Mutating a minibinder against a fungal short-chain dehydrogenase/reductase

The target was a short-chain dehydrogenase/reductase from leotiomyceta.

Target sequence: MVSFNPKRDIPALDGKVILVTGGNIGLGKQSVLEFSRHGPEQVWLAARNLDKAKAAADEIKQQVPDAPIKLLELDLSSFESVKRAAQTFSAGSDRLDILMLNAGIMAAPPGLSKDGYEIQFGTNHMGHALLTKLLLPILERTARSGPDADVRIVSLSSRGHMLAPKGGIQFDSLKTRADSLGAYGRYGQSKLSNILFARQLAQLYPQFTVSAIHPGMVRTNLLSGATGSPLMQMVFNLSRALRVASPVEKGALNQLWASVSKDVKSGEYYEPVGVGGSATVHGKDDDLAQKLWDWTEKELAEHAA

Starting binder: PEEYYEFFREAKAKKPKDLDIQMLLLMFDDYSDYVDNFGDVSDDDTEEIASFFLIAYYMLEAKAKQ

Structure prediction before any mutation:
């Protein structure tokens, strides 16, 4: 993997505005902390629960007293919440330099988002796709703001994208509970969608640097109680007790690297830090990426207008 | 240590269809990448965690054969 030290290798972020989804815990919180050490104009900490967002910001400020953090209420399982968050952000900022699409859920019980999408796909992909769509005007304006503009969009995916169902994306499952895919199939489908989204966005917007990344097995994003069989749930629980998962500081390295490195190839998937080329054949499929993008745009048309 | 890595390399080469076994093998890949790249895990801890993966693998394999 590429050697990356956030304190040494993140450049001065003067004048830059950053938005991190799921910034109240785990990898998102670590990313807000590391960005804050480098003098950004603003870091927007987006989270579903504002009390938890406030607590996370206070903890960060104990380490970085001058951390320029603004809180943003954002529930990615609800288009209504995404629309309000986009409006709040747009009213509070004229630019967006780094959009870190970090929030996600793994192996949740079967269910639907508020807007009728399978809950993992709805949260991990559709919510982020709508947020990105509503923020495109600001992202494009930032990309045109000067010769030093460097707009980054970082999509958190997973090595688990290889668990996606046959064909990669089963389009007829996306507005169902998708019980037959199982918890891992639904997760894999949603994480493959994160790769495909980054791939297509990079092709459509060459003025941005867009990437998908795998953070590794990190203690805070490892599992839910609904993962797999009862025996496998016991395996997950014991792995946590044994601290098999990596520390959050190490898990955040790939998304931090992708946010700032000049070596990022737009549209690429990185697993581990800085190492490209390991997406599955579906994750490298330009036609599938375009098909998912077109499907997503059709579904979002009534919500972005 | 090295014998555990060889075991799981061979287990992956079998391309098991059981989803829980596939997930365990992904977990082992993440763990081995971490150890190989950061080097801050003791040999004793590495052996303990490798034994955990081995036991979990056999338990999942036995269940999958039922």
């Amino acid at each position: 993997m590429v050697s990356f030290n956030p304190k040494r290798d993140i450049p001065a972020l003067d004048g830059k505005v950053i938005l991190v989804t799921g910034g109240n815990i785990g990898l998102g919180k670590q990313s807000v902390l590391e960005f804050s050490r480098h003098g950004p104009e603003q870091v927007w900490l987006a989270a579903r629960n504002l009390d938890k967002a406030k607590a996370a910001a206070d903890e960060i400020k104990q380490q970085v007293p001058d951390a320029p953090i603004k809180l943003l209420e954002l529930d990615l399982s609800s288009f209504e919440s995404v629309k309000r968050a986009a409006q709040t952000f747009s009213a509070g900022s004229d630019r967006l330099d780094i959009l870190m699409l970090n929030a996600g859920i793994m192996a949740a019980p079967p269910g639907l988002s508020k807007d009728g999408y399978e809950i993992q796909f709805g949260t991990n992909h559709m919510g982020h796709a709508l947020l990105t769509k509503l923020l495109l005007p600001i992202l494009e304006r930032t990309a045109r703001s000067g010769p030093d503009a460097d707009v980054r969009i970082v999509s958190l995916s997973s090595r688990g994208h290889m668990l996606a169902p046959k064909g990669g994306i089963q389009f007829d499952s996306l507005k169902t509970r998708a019980d037959s895919l199982g918890a891992y199939g639904r997760y894999g489908q949603s994480k493959l969608s994160n790769i495909l989204f980054a791939r297509q966005l990079a092709q459509l917007y060459p003025q941005f640097t867009v990437s998908a990344i795998h953070p590794g097995m990190v203690r805070t994003n490892l599992l839910s109680g609904a993962t797999g069989s009862p025996l496998m749930q016991m395996v997950f629980n014991l792995s946590r007790a044994l601290r098999v998962a990596s520390p959050v500081e190490k898990g955040a390295l790939n998304q931090l690297w992708a946010s700032v490195s000049k070596d990022v190839k737009s549209g690429e998937y990185y697993e581990p830090v800085g190492v490209g080329g390991s997406a599955t054949v579906h994750g490298k499929d330009d036609d599938l990426a375009q098909k998912l993008w077109d499907w997503t745009e059709k579904e979002l048309a009534e919500h972005a207008a | 240590p090295e014998e555990y890595y060889e075991f799981f390399r061979e287990a992956k080469a079998k391309k098991p269809k059981d989803l829980d076994i596939q997930m365990l093998l992904l977990m082992f890949d993440d763990y081995s990448d971490y150890v190989d790249n950061f080097g801050d895990v003791s040999d004793d801890d590495t052996e303990e965690i490798a034994s955990f993966f081995l036991i979990a693998y056999y338990m999942l394999e036995a269940k999958a054969k039922q």

All structures and outcomes described here were predicted by a structural model and have not been verified by experiment.

The first step, D30Y in the binder's second helix, lowered predicted affinity. D30 had formed a salt bridge with target R159 and hydrogen bonds with target H214 and the backbone of M217. Tyrosine is neutral and much larger, so it probably could not take over these polar interactions. The variant could not be placed reliably on the target, and the starting sequence remained the working design.

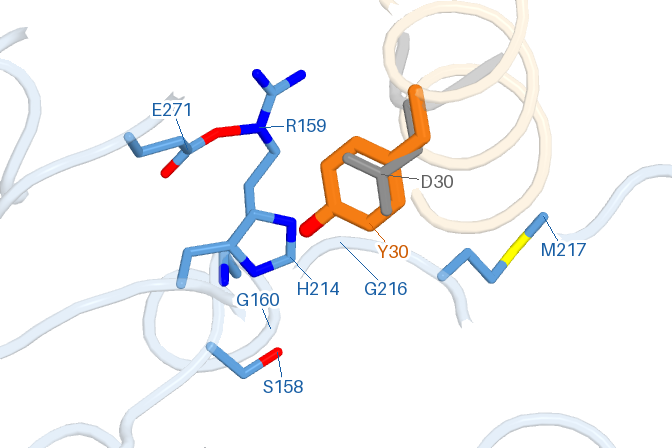
D30Y near target R159, H214 and M217, with the old side chain in gray, the new one in orange and target residues in blue. Only one of the repeated predictions is pictured each time, with dashes for its possible hydrogen bonds; only those that persist from model to model count as bonds in the text.

F38W, in the loop after that helix, left predicted affinity about the same. Either ring rested against target M1, K250 and L253, although binder Y34 lost its contact with K250. The site seemed to accept a larger aromatic without rewarding it, and F38 stayed.

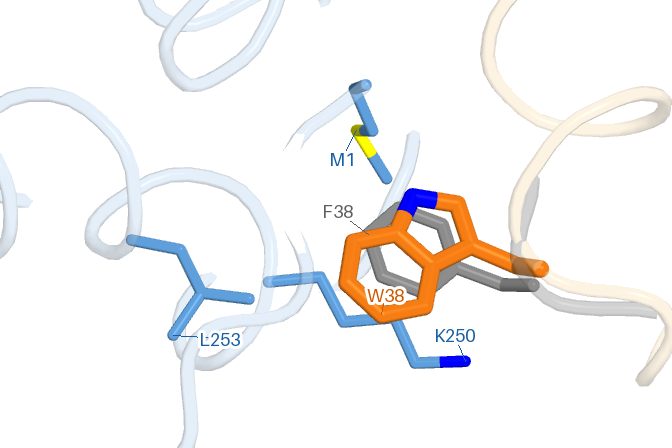
F38W beside target M1, K250 and L253.

Combining M23Y with F38Y was predicted to be harmful. Binder M23 had nestled among target M106, Y184, M232 and F236, a hydrophobic cluster that may suit flexible methionine better than a rigid ring with a hydroxyl. The variant's binding mode was uncertain, however, and neither mutation could be blamed alone.

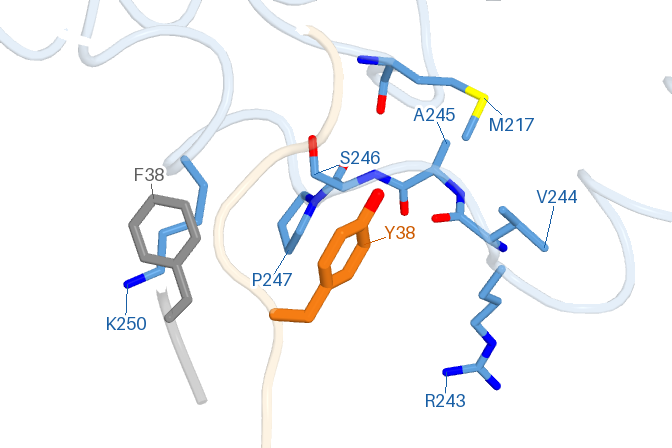
F38Y, with the variant laid onto the earlier pose, and target residues including S246, P247 and K250.

With D29Y, predicted affinity fell sharply. Binder D29 had lain against target R159, close to the binder's D30 and D33, which both formed salt bridges to that arginine. No dependable pose emerged, but the mutation may have thinned the negative charge around R159 or crowded it.

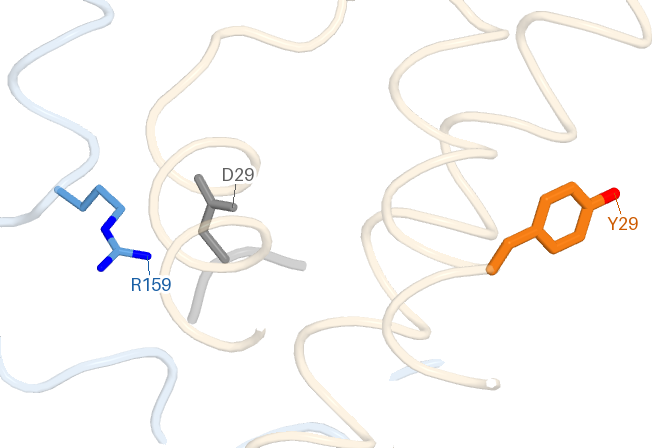
D29Y and target R159, with the variant laid onto the earlier pose.

D45R, in the third helix, was expected to enhance affinity greatly. The aspartate had made no lasting contact with the target, whereas arginine hydrogen-bonded to the backbone of target L242 and R243. Binder M23 also gained contact with target L223. Arginine is long and can donate hydrogen bonds to backbone carbonyls, which a short carboxylate cannot, and this probably anchored the helix. D45R entered the working design.

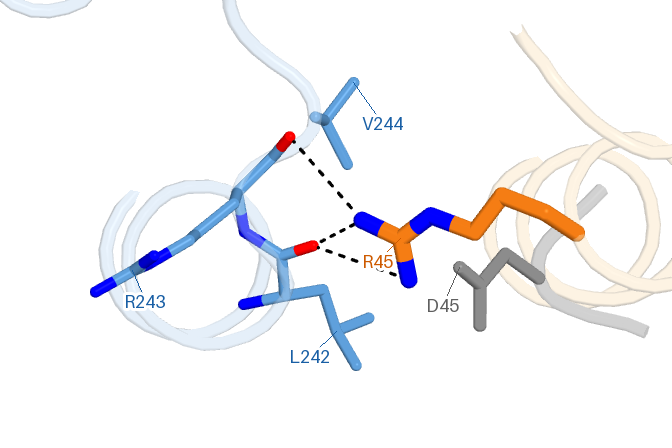
D45R alongside target L242, R243 and V244.

A variant carrying M23W and D33E was predicted to bind much worse, and its position on the target was unresolved. Tryptophan may have overfilled the space among target Y184, L223, M232 and F236. Glutamate kept the charge of binder D33, but its extra length may have misaligned the salt bridge to target R159.

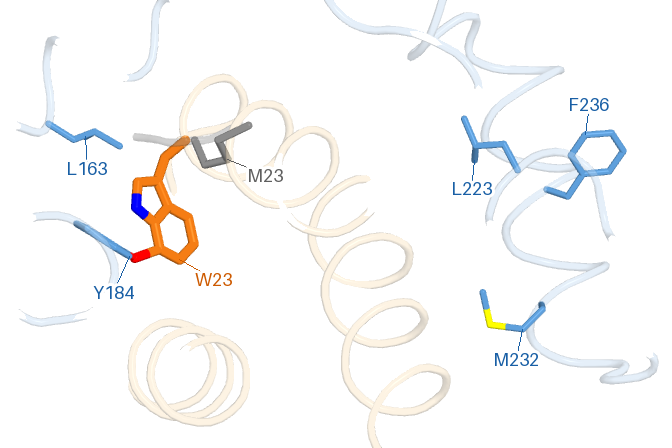
M23W among target L163, Y184, L223, M232 and F236.

The next step paired D30Y with F38Y, and predicted affinity decreased steeply. Binder Y30 found hydrogen bonds to target S158 and Y187 but gave up the salt bridge to R159 and the hydrogen bonds to H214 and M217. Binder Y38 touched only target M1, and binder L19 and D20 lost their contacts with target Y184. New hydrogen bonds, it seems, need not repay the loss of a charged network.

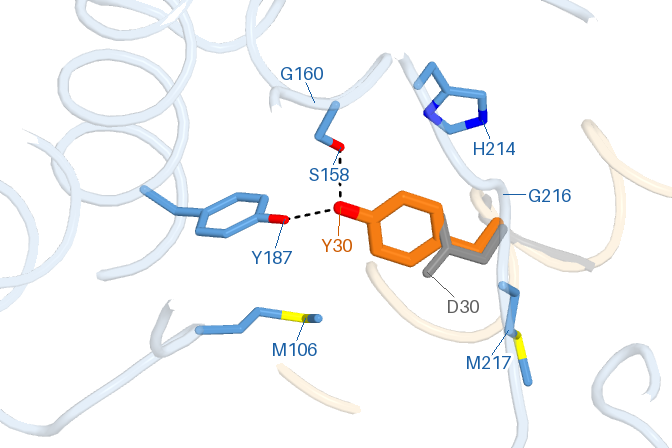
D30Y with target S158, Y187, H214 and M217, the old binder laid onto the new pose.

D40Y together with L60I was predicted to be very harmful. In the binder's loop, D40 had only grazed target K250, and tyrosine found no stable partner. Binder L60 had touched target L231 and M232, while isoleucine reached only L231, and binder M23 lost target L223. Looser hydrophobic packing may have contributed, though the loop mutation could also have mattered.

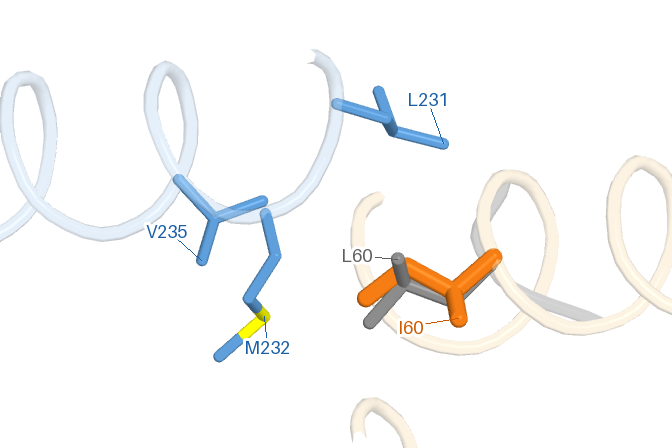
L60I near target L231, M232 and V235.

Predicted affinity increased with L26I and E48L. Binder I26 met the same target residues as the leucine had, R159, M162 and L163, and position 48 merely brushed target L242 before and after. The contacts therefore did not explain the gain or show which mutation supplied it. Both joined R45 in the working design.

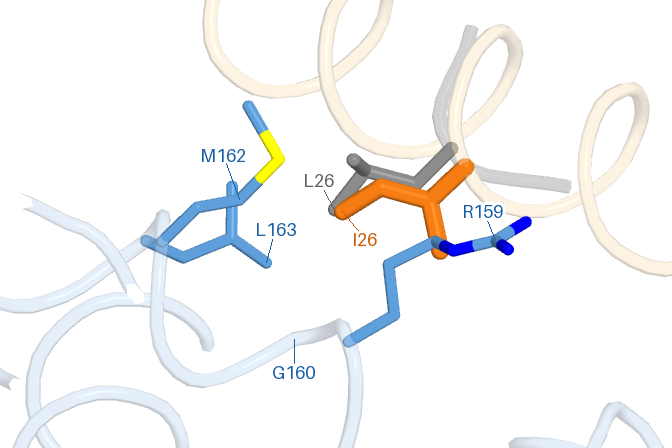
L26I beside target R159, G160, M162 and L163.

Y31V with F38Y was expected to reduce affinity. Binder V31 kept the contact with target V244 and added M217, and Y38 retained the phenylalanine's partners, but binder N37 lost its hydrogen bond to the backbone of target M1. That loss, or the smaller side chain at position 31, may have outweighed the added contact.

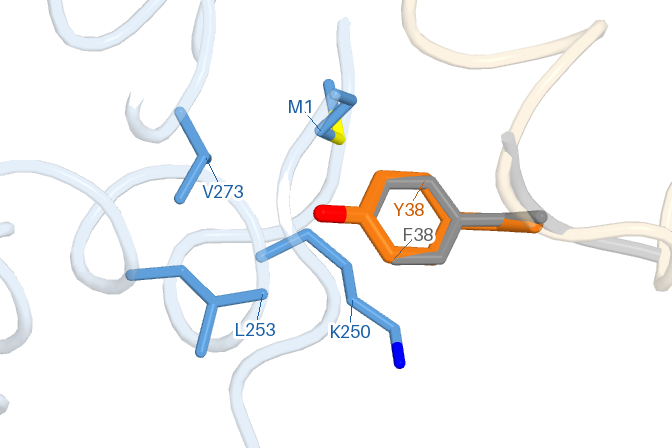
F38Y with target M1, K250, L253 and V273.

After D30N and L60F, predicted affinity was far lower. Binder N30 hydrogen-bonded to target R159 and H214, but the salt bridge and the bond to the M217 backbone were gone. Binder F60 additionally reached target V235, while binder D20 lost its hydrogen bonds to target Y184 and the backbone of S229. Since asparagine resembles aspartate in size, the result suggests that charge matters at position 30, although L60F was never tested separately.

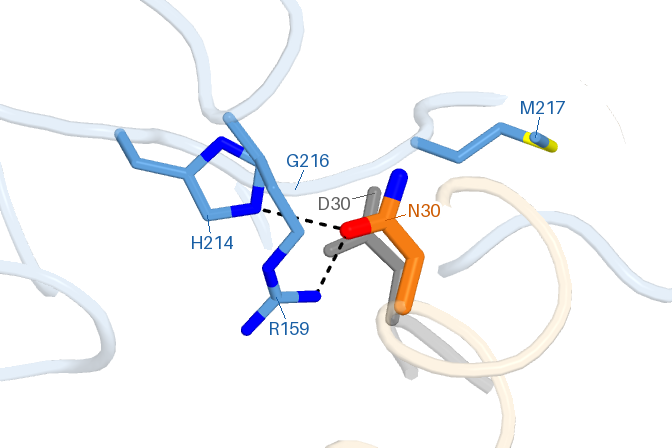
D30N among target R159, H214, G216 and M217.

The I49F variant was predicted to bind worse. Both side chains lay against target L242 and V244, so the contacts offered no clear reason. Possibly the flat ring fitted this patch less well than compact isoleucine, which was retained.

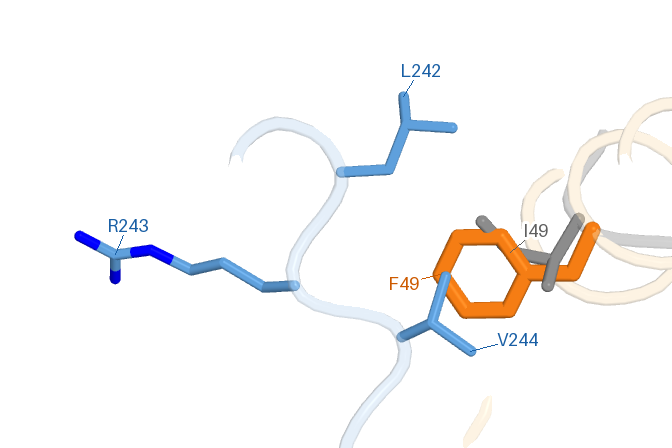
I49F next to target L242, R243 and V244.

Introducing D20W and M23W together caused a large drop in predicted affinity and left no trustworthy pose. Binder D20, one helical turn from M23, had hydrogen-bonded to target Y184 and S229. Tryptophan cannot accept hydrogen bonds as a carboxylate does, and neighboring bulky rings may have held the helix away from the target.

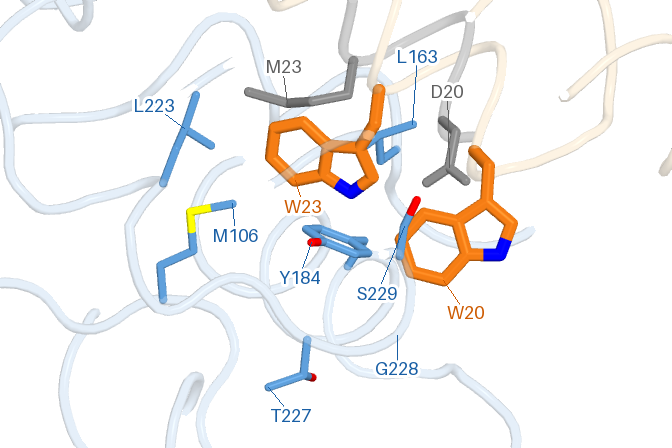
D20W and M23W with target residues including Y184, L223 and S229.

L19Y was predicted to be harmless but brought no advantage. Tyrosine leaned on target Y184 just as leucine had, suggesting that either kind of side chain could cover that ring. The working design kept L19.

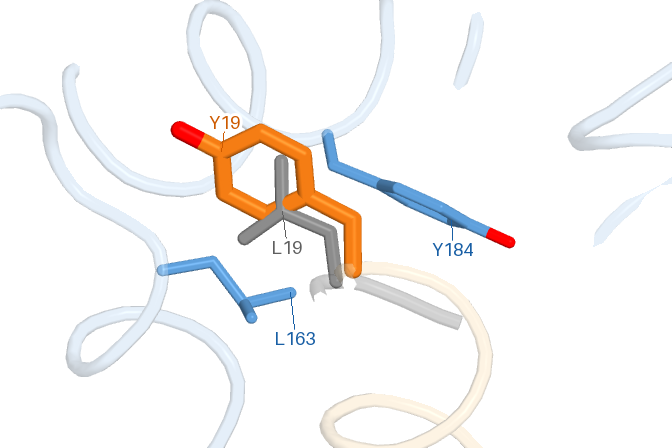
L19Y near target L163 and Y184.

A50F, in the third helix, gave higher predicted affinity. Neither alanine nor phenylalanine touched the target consistently, so direct contacts could not account for it. The ring may have improved packing within the binder, steadying the helix that presents I49, F52 and F53. A50F was carried forward.

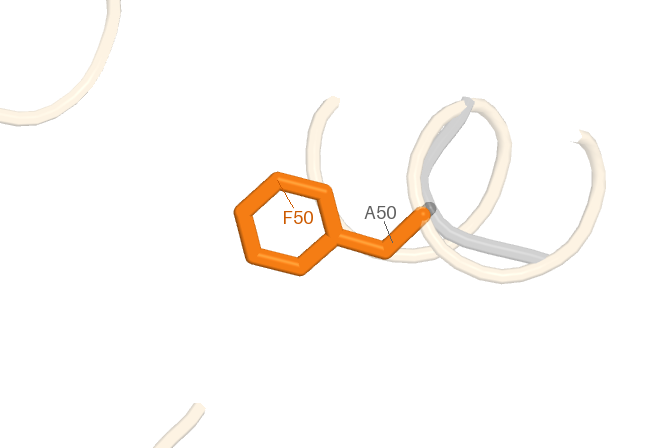
A50F, with no target residue close enough to be drawn.

Q22R plus M59L was expected to reduce affinity severely, and the complex could not be modelled with confidence. Binder Q22 had rested on target L163, and binder M59 on target L231. A new charge beside a hydrophobic patch or the shorter reach of leucine could have been responsible.

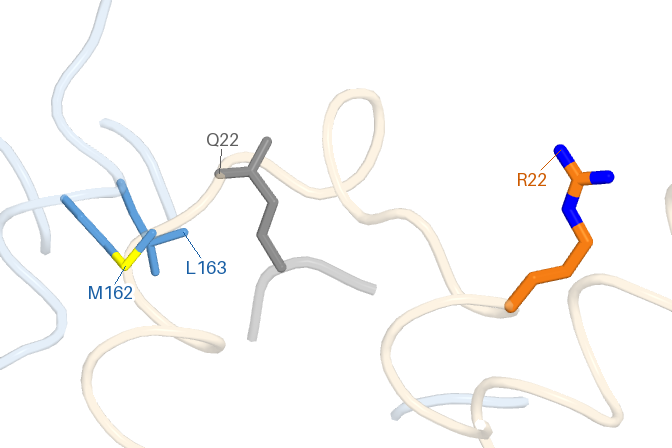
Q22R with target M162 and L163, the variant laid onto the earlier pose.

With A56W, predicted affinity decreased. Binder A56 had sat against target V235, and tryptophan extended to M234 and L238 as well. Binder L24 and M27 gained contact with target V235, while binder K63 replaced M59 against target L231. The bulky ring probably disturbed a close fit, despite touching more of the target, and A56 stayed.

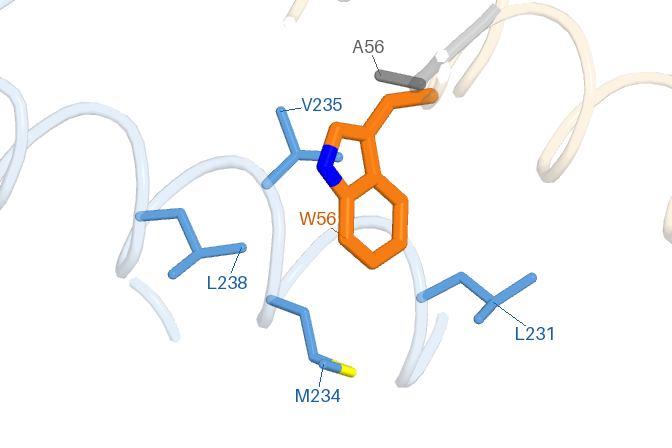
A56W among target L231, M234, V235 and L238.

The best design overall carried L26I, D45R, E48L and A50F. It was predicted to bind far better than the start, with a confidently modelled interface.

Final binder: PEEYYEFFREAKAKKPKDLDIQMLLIMFDDYSDYVDNFGDVSDDRTELIFSFFLIAYYMLEAKAKQ

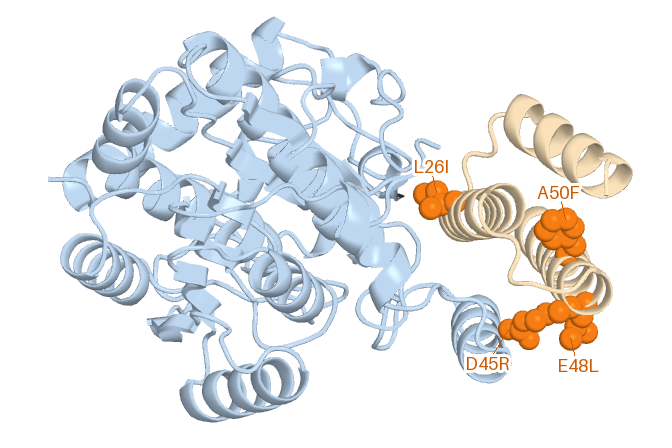
The final complex, with the target in pale blue, the binder in pale orange and the side chains that differ from the start as orange spheres.

For this target, the predictions favored a second helix that combines acidic and hydrophobic side chains. Binder D29, D30 and D33 surrounded target R159, with D30 also bonding to target H214 and the M217 backbone, while binder D20 engaged target Y184 and S229. Flexible methionines at binder positions 23 and 27 met the hydrophobic surface around target F236, and binder I26 covered target M162 and L163. In the following loop, phenylalanine or tryptophan at position 38 suited target M1, K250 and L253.

On the third helix, the clearest predicted gain came from arginine at position 45 reaching the backbone of target L242 and R243. Binder I49, F52, F53, a small A56, M59 and L60 lined the hydrophobic stretch from target L231 to V244. Binder F50, and I26 with L48, were also favored, for reasons the contacts left open. The predictions argued against removing the acids around target R159 and against large rings at binder positions 49 and 56. The same may hold for positions 20 and 23, which were changed only in combinations.